# Editing a minibinder against an Imm33 domain protein

The target is a bacterial Imm33 domain-containing immunity protein, and the binder is a helical miniprotein of 75 residues. Every structure and outcome here is computed, and none comes from an experiment.

Target sequence: MDKSYKLDSHQIMPLAQGHGACIASDRIIVEGLPVRFMYREEPDHSEDSGWRFLSGAESDEYMADGRNHGAYDVNTIANYDRSIIPYLKSPVGSVFEKVPGETEFKAVTDWQP

Starting design: MKQKLLDALKEVASEDLYRDLKAIVNNGLDPYKFLAMLMMIKFELRNKGVSPAEIKAKLGMVVAAYFELVREEAQ

Predicted structure:
Amino acid sequence: MDKSYKLDSHQIMPLAQGHGACIASDRIIVEGLPVRFMYREEPDHSEDSGWRFLSGAESDEYMADGRNHGAYDVNTIANYDRSIIPYLKSPVGSVFEKVPGETEFKAVTDWQP
Amino acid sequence: MKQKLLDALKEVASEDLYRDLKAIVNNGLDPYKFLAMLMMIKFELRNKGVSPAEIKAKLGMVVAAYFELVREEAQ
């Protein structure tokens, strides 16, 4: 709430509407880092898409503090990193990690939140 | 009423987290702020080693209280 976001609201374009709400790390929204790790878990309520977006550099201590994250429209995160868009219809349980040096993600197995 | 939501939050969150959650509720709640609150609770419970089934049950109590509050304010 008292965060200094990298993009202003007028910079947010309609890139990926209709997916609902998500959670994203401050590494992305405040620091402007790309999404390098994302997963879709069971929604916590009706407007939650289940998507969670991370920079991939979050320590366990950073992750443990829920204050380091925020809730946003999925479209907002797509404006920070368009590379997530092709994956947004993936089912609950999907886990992806960005291939180093590329915009593509690979599916991750043997990971759970 | 806010009191049912606050009671549910107090039951599922640590004292330190509850103080922050109470401030969010009192400053004005919307669906995005509520989702962020649920995630804060989820992260805290996971760090304590609480089982996924118990986490789901505890979050469900909070969601039910929130839904009641939203319905009452819509009338």
């Amino acid at each position: 709430m008292d965060k200094s976001y990298k993009l202003d609201s007028h910079q947010i374009m309609p890139l990926a509407q209709g997916h609902g709400a998500c959670i994203a790390s401050d590494r992305i929204i405040v620091e402007g880092l790309p999404v390098r790790f994302m997963y879709r878990e069971e929604p916590d309520h009706s407007e939650d898409s289940g998507w969670r977006f991370l920079s991939g550099a979050e320590s366990d201590e950073y992750m443990a503090d829920g204050r380091n994250h925020g809730a946003y429209d999925v479209n907002t995160i797509a404006n920070y990193d368009r590379s997530i868009i092709p994956y947004l219809k993936s089912p609950v349980g999907s886990v992806f990690e960005k291939v180093p040096g590329e915009t593509e993600f690979k599916a991750v197995t043997d990971w759970q939140p | 009423m806010k009191q049912k939501l606050l009671d549910a939050l107090k039951e599922v969150a640590s004292e330190d987290l509850y103080r922050d959650l109470k401030a969010i509720v009192n400053n004005g709640l919307d669906p995005y702020k509520f989702l962020a609150m649920l995630m804060m609770i989820k992260f805290e419970l996971r760090n304590k080693g609480v089982s996924p089934a118990e986490i789901k049950a505890k979050l469900g109590m909070v969601v039910a209280a929130y839904f009641e509050l939203v319905r009452e304010e819509a009338q």

The binder meets the target mainly through helix 3. Near the start of that helix, P31, Y32, F34 and L35 lie against a target surface that includes A21, H45, E47 and Y72. Further along, the binder's M39, M40 and F43 cover target I23, G66 and H69, while its K42 and R46 face an acidic loop bearing target E41 and D44. From helix 2, binder D20 forms a salt bridge with target R67.

All edits are in the binder. Each mutant is compared with the parent sequence, meaning the best design up to that point.

## L17K and K56R

The predicted effect of L17K with K56R on binding is unfavorable. In the parent, L17 on helix 2 only grazes target R67, and K56 on helix 4 has no lasting contact with the target. The mutant cannot be placed reliably on the target, so its contacts offer no explanation, and neither edit can be blamed alone. Both are dropped.

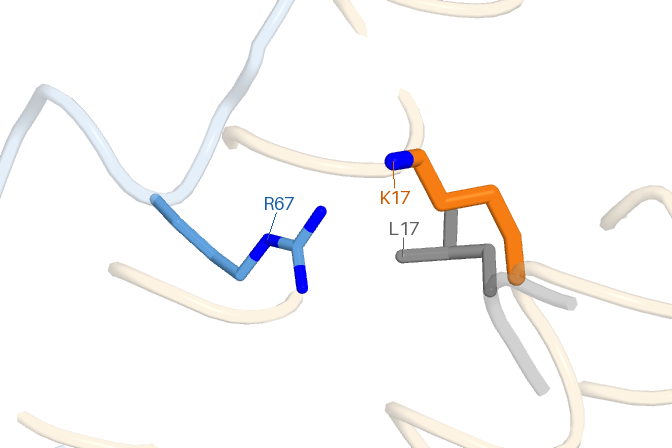
L17K near target R67, with the old side chain in gray, the new one in orange and the target in blue. These views use one predicted model apiece and draw its polar contacts as dashes; the text goes by what most predictions agree on, which may be fewer bonds.

## K33E

With K33E, modelled binding stays about level with the parent sequence. This helix 3 lysine has no stable partner on the target, and the glutamate merely brushes target M1. Tolerance of a charge reversal suggests a peripheral position. K33 stays.

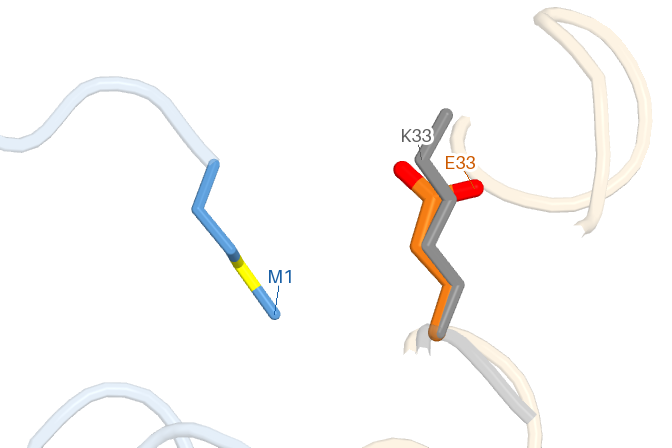
K33E beside target M1.

## K56L

Computationally, the K56L mutant binds less well than the parent sequence. Neither side chain keeps in touch with the target, so the contacts do not explain the loss. K56 is retained.

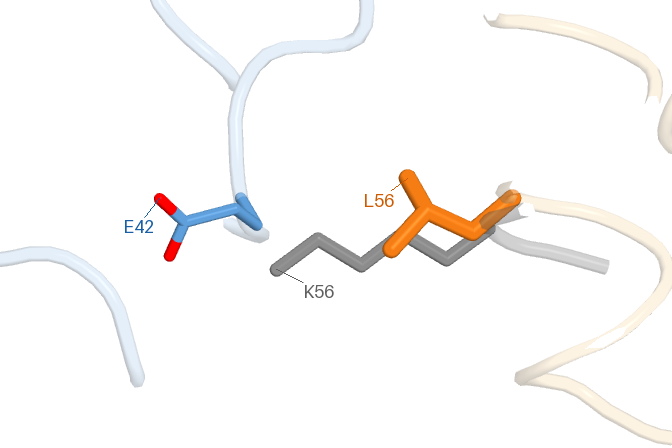
K56L shown with target E42.

## K42T

The predicted verdict on K42T is much worse binding. On helix 3, K42 forms salt bridges with target E41 and D44, despite the nearby positive charge of target R52. Threonine is short and neutral, and probably cannot replace those bridges, although the mutant's binding arrangement is too uncertain to confirm this. The lysine stays.

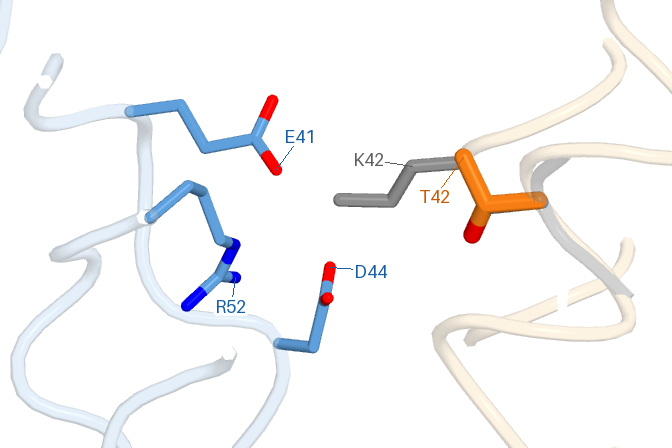
K42T laid onto the parent's pose, with target E41, D44 and R52.

## P31L

P31L appears to help predicted binding greatly. Both proline and leucine rest against target E47 from the start of helix 3. Elsewhere, binder L59 gains contact with target D44, while binder L35 loses target I23, D48 and A71.

Leucine offers a longer nonpolar side chain and frees the backbone from proline's ring, which may let the helix settle differently. P31L joins the parent sequence.

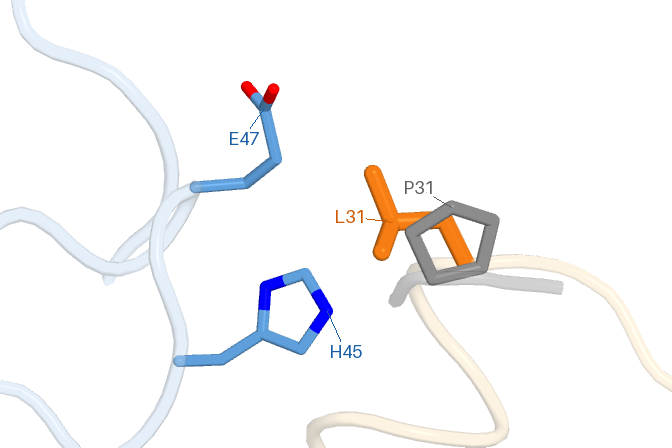
P31L with target H45 and E47.

## V63L

Following V63L, the complex is expected to be about equally stable. Valine on helix 4 sits against target H45, whereas the larger leucine only skims it. Binder L38 and F43 pick up contacts while L31, F34 and M39 give some up, a trade that may even out. V63 is kept.

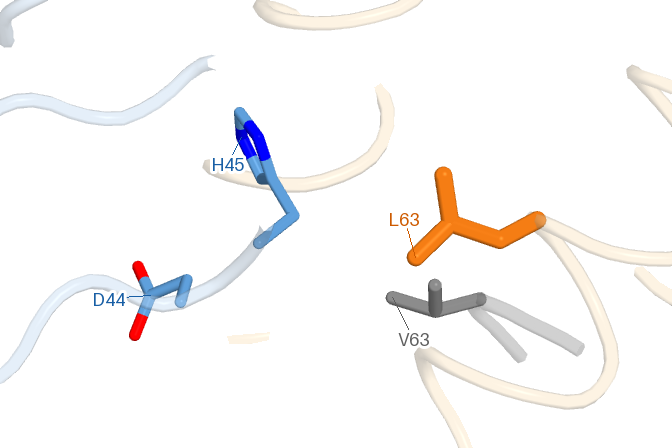
V63L with target D44 and H45.

## M39Q and R46H

Together, M39Q and R46H have a strongly unfavorable effect on predicted binding. Binder M39 touches target I23, G66 and H69, but glutamine keeps only I23. Histidine at 46 loses the arginine's salt bridge to target E41 and its contact with P113, and binder L59 leaves target D44.

Either thinner packing or the missing charge pair could be responsible. Neither of these helix 3 edits is carried forward.

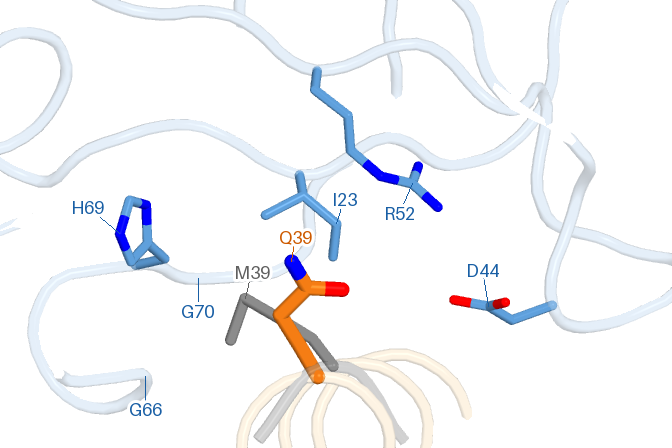
M39Q among target I23, D44, R52, G66, H69 and G70.

## M39I

Relative to the parent sequence, M39I leaves computed binding essentially unchanged. Isoleucine keeps target I23 and G66 and exchanges H69 for G70 and A71. Neighboring contacts shift too, and binder Y32 loses its hydrogen bond to target D73. The site seems to accommodate a branched side chain without benefit, so M39 remains.

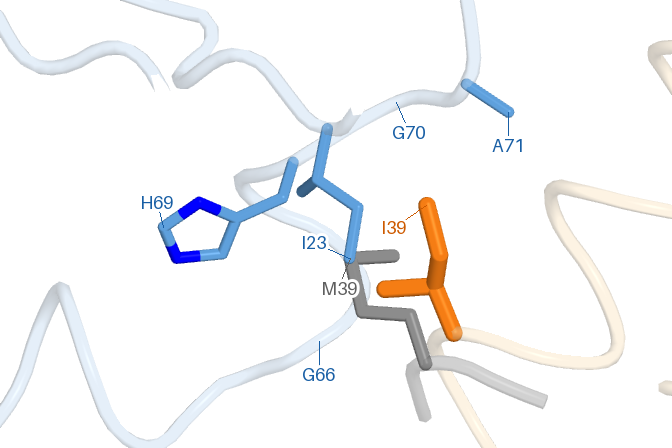
M39I with target I23, G66, H69, G70 and A71.

## F43P

In the calculation, the F43P mutant binds far less favorably than the parent sequence. The phenylalanine lies over target G66 and H69, while the mutant has no dependable placement. Proline removes the aromatic ring and lacks the backbone hydrogen bond donor that a helix needs, so it plausibly distorts helix 3. The edit is discarded.

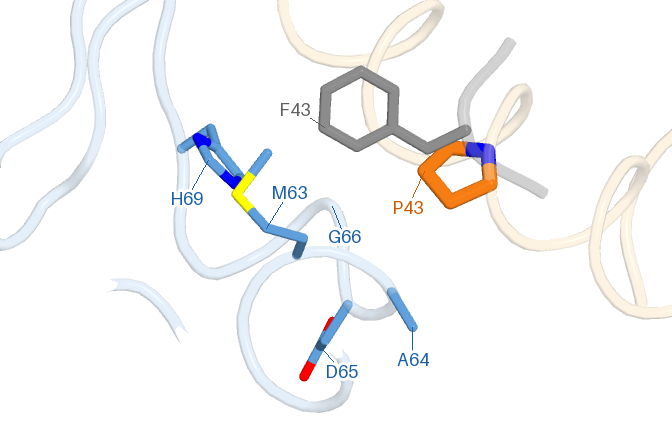
F43P with target M63, A64, D65, G66 and H69.

## L31K and M39F

For L31K with M39F, the modelled verdict is weaker binding. Lysine keeps the contact with target E47 and adds a salt bridge to it. Phenylalanine retains target I23 and H69, trading G66 for R52. Binder L35 gains contacts, but F43 loses target G66 and H69, and binder L59 loses target D44.

A new salt bridge therefore does not guarantee a gain. The effects of the edits cannot be separated, and both are dropped.

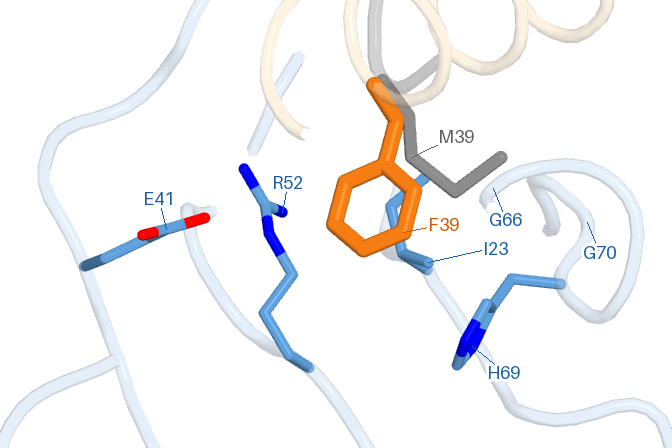
M39F with target I23, E41, R52, G66, H69 and G70.

## M39Y and F67E

M39Y with F67E looks helpful to predicted binding. Tyrosine preserves the methionine's contacts with target I23, G66 and H69 and also reaches R52. Its hydroxyl-tipped ring may suit this partly nonpolar, partly polar patch. On helix 4, where F67 has no consistent target contact, glutamate forms a hydrogen bond with target H45.

Meanwhile, binder F43 moves from target G66 and H69 to M63, binder M40 gains target R67, and binder Y32 loses its hydrogen bond to target D73. The credit belongs to the pair, and both edits enter the parent sequence.

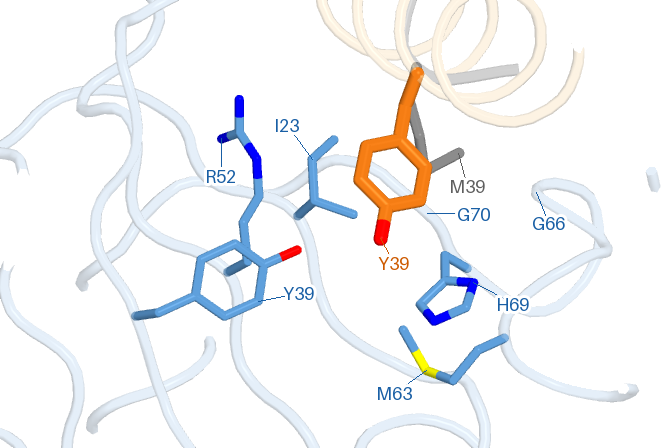
Binder M39Y with the target's I23, Y39, R52, M63, G66, H69 and G70.

## E67R

After E67R, the modelled complex is about as stable as before. Arginine gives up the hydrogen bond to target H45 and finds no lasting replacement, which suggests that this bond contributes little. E67 stays.

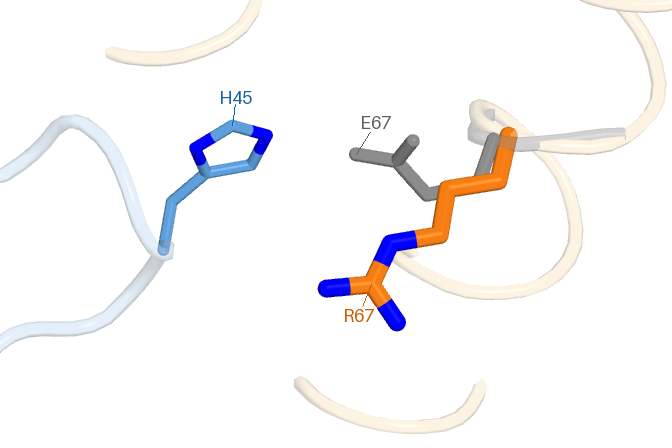
E67R beside target H45.

## K42H

K42H has an unfavorable computed effect on binding. Histidine still touches target D44 and forms a hydrogen bond with it, but the salt bridges to E41 and D44 are gone. Binder N47 also loses its hydrogen bond to the backbone of target A64.

As with threonine, a shorter and largely uncharged side chain seems a poor match for the acidic loop. K42 is retained.

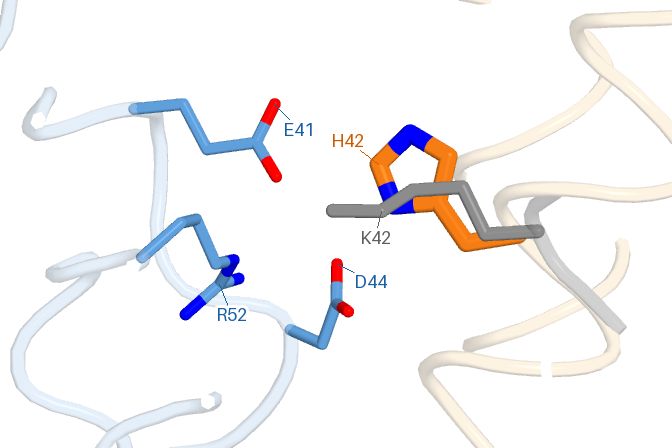
K42H with target E41, D44 and R52.

## Y39D

With Y39D, predicted binding remains close to that of the parent sequence. Aspartate keeps target I23 and forms a hydrogen bond with H69, but no longer reaches R52 or G66. Binder F43 regains target H69, while M40, K42 and L59 in the binder lose some packing.

The polar bond may compensate for the smaller surface, and a ring is apparently not essential here. The parent keeps its tyrosine.

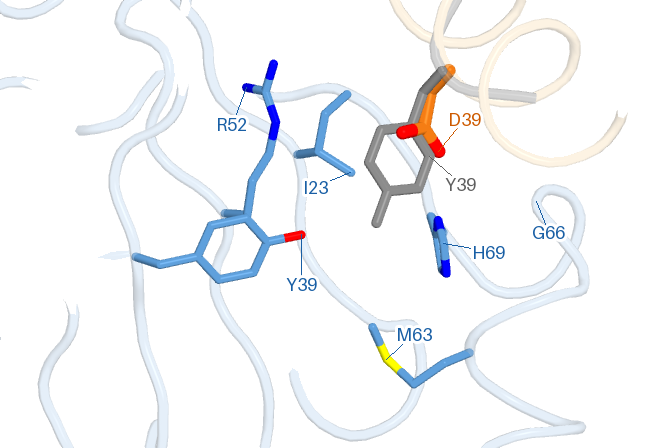
Binder Y39D with the target's I23, Y39, R52, M63, G66 and H69.

## L17Y

Computationally, L17Y binds less favorably than the parent sequence. Where leucine on helix 2 hardly reaches target R67, tyrosine lies against it and forms a hydrogen bond with the backbone of target G66. Binder M40, however, loses its own contact with R67. The ring may compete for that surface, though the contacts do not fully explain the decline. L17 stays.

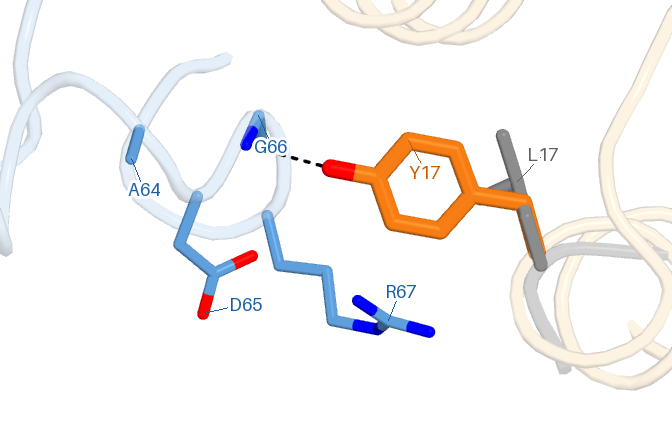
L17Y with target A64, D65, G66 and R67.

## F43I

The predicted verdict on F43I is improved binding. In the parent, phenylalanine touches target M63, whereas isoleucine nestles against target A64 and G66. These small residues leave the target's backbone accessible, and a compact nonpolar side chain may fit there better than a broad ring, without proline's cost to the helix. F43I is carried forward.

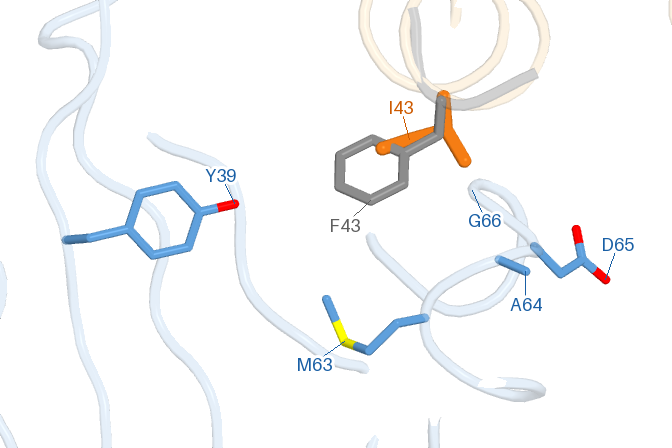
F43I with target Y39, M63, A64, D65 and G66.

## The resulting design

The best design overall carries P31L, M39Y, F43I and F67E. It is predicted to bind far better than the start, and its interface is modelled with confidence.

Final sequence: MKQKLLDALKEVASEDLYRDLKAIVNNGLDLYKFLAMLYMIKIELRNKGVSPAEIKAKLGMVVAAYEELVREEAQ

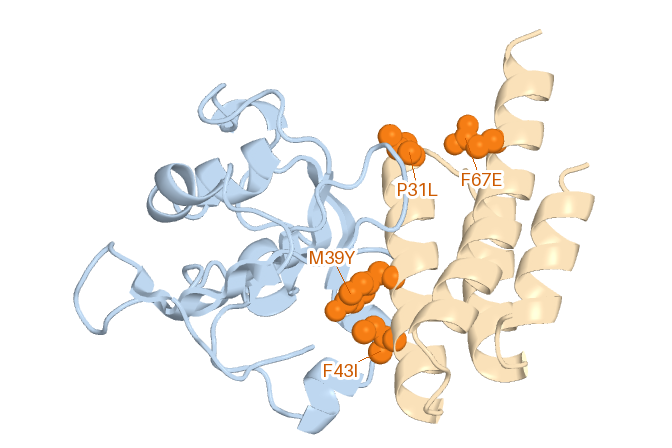
The whole complex, with the target in pale blue, the binder in pale orange and side chains that differ from the start as orange spheres.

## What this target wants from a binder

The predictions favor an interface carried by helix 3, with long, positively charged side chains facing the target's acidic loop. Binder K42 pairs with target E41 and D44 and outperforms both replacements tried. Binder R46 also pairs with target E41, though its importance is never tested alone.

Around these charges, the predictions favor aliphatic side chains: leucine at binder position 31, against target E47, and isoleucine at 43, against target A64 and G66. Binder position 39 is more permissive, with isoleucine matching methionine and aspartate matching tyrosine, all in contact with target I23. Positions 33 and 67 accept either charge. The binder's Y32, F34, L35, L38 and M40 supply further packing, and D20 and N47 add polar links, but none of these is varied.

The predictions argue against proline at binder positions 31 and 43, short neutral side chains at 42, tyrosine at 17 and leucine at 56.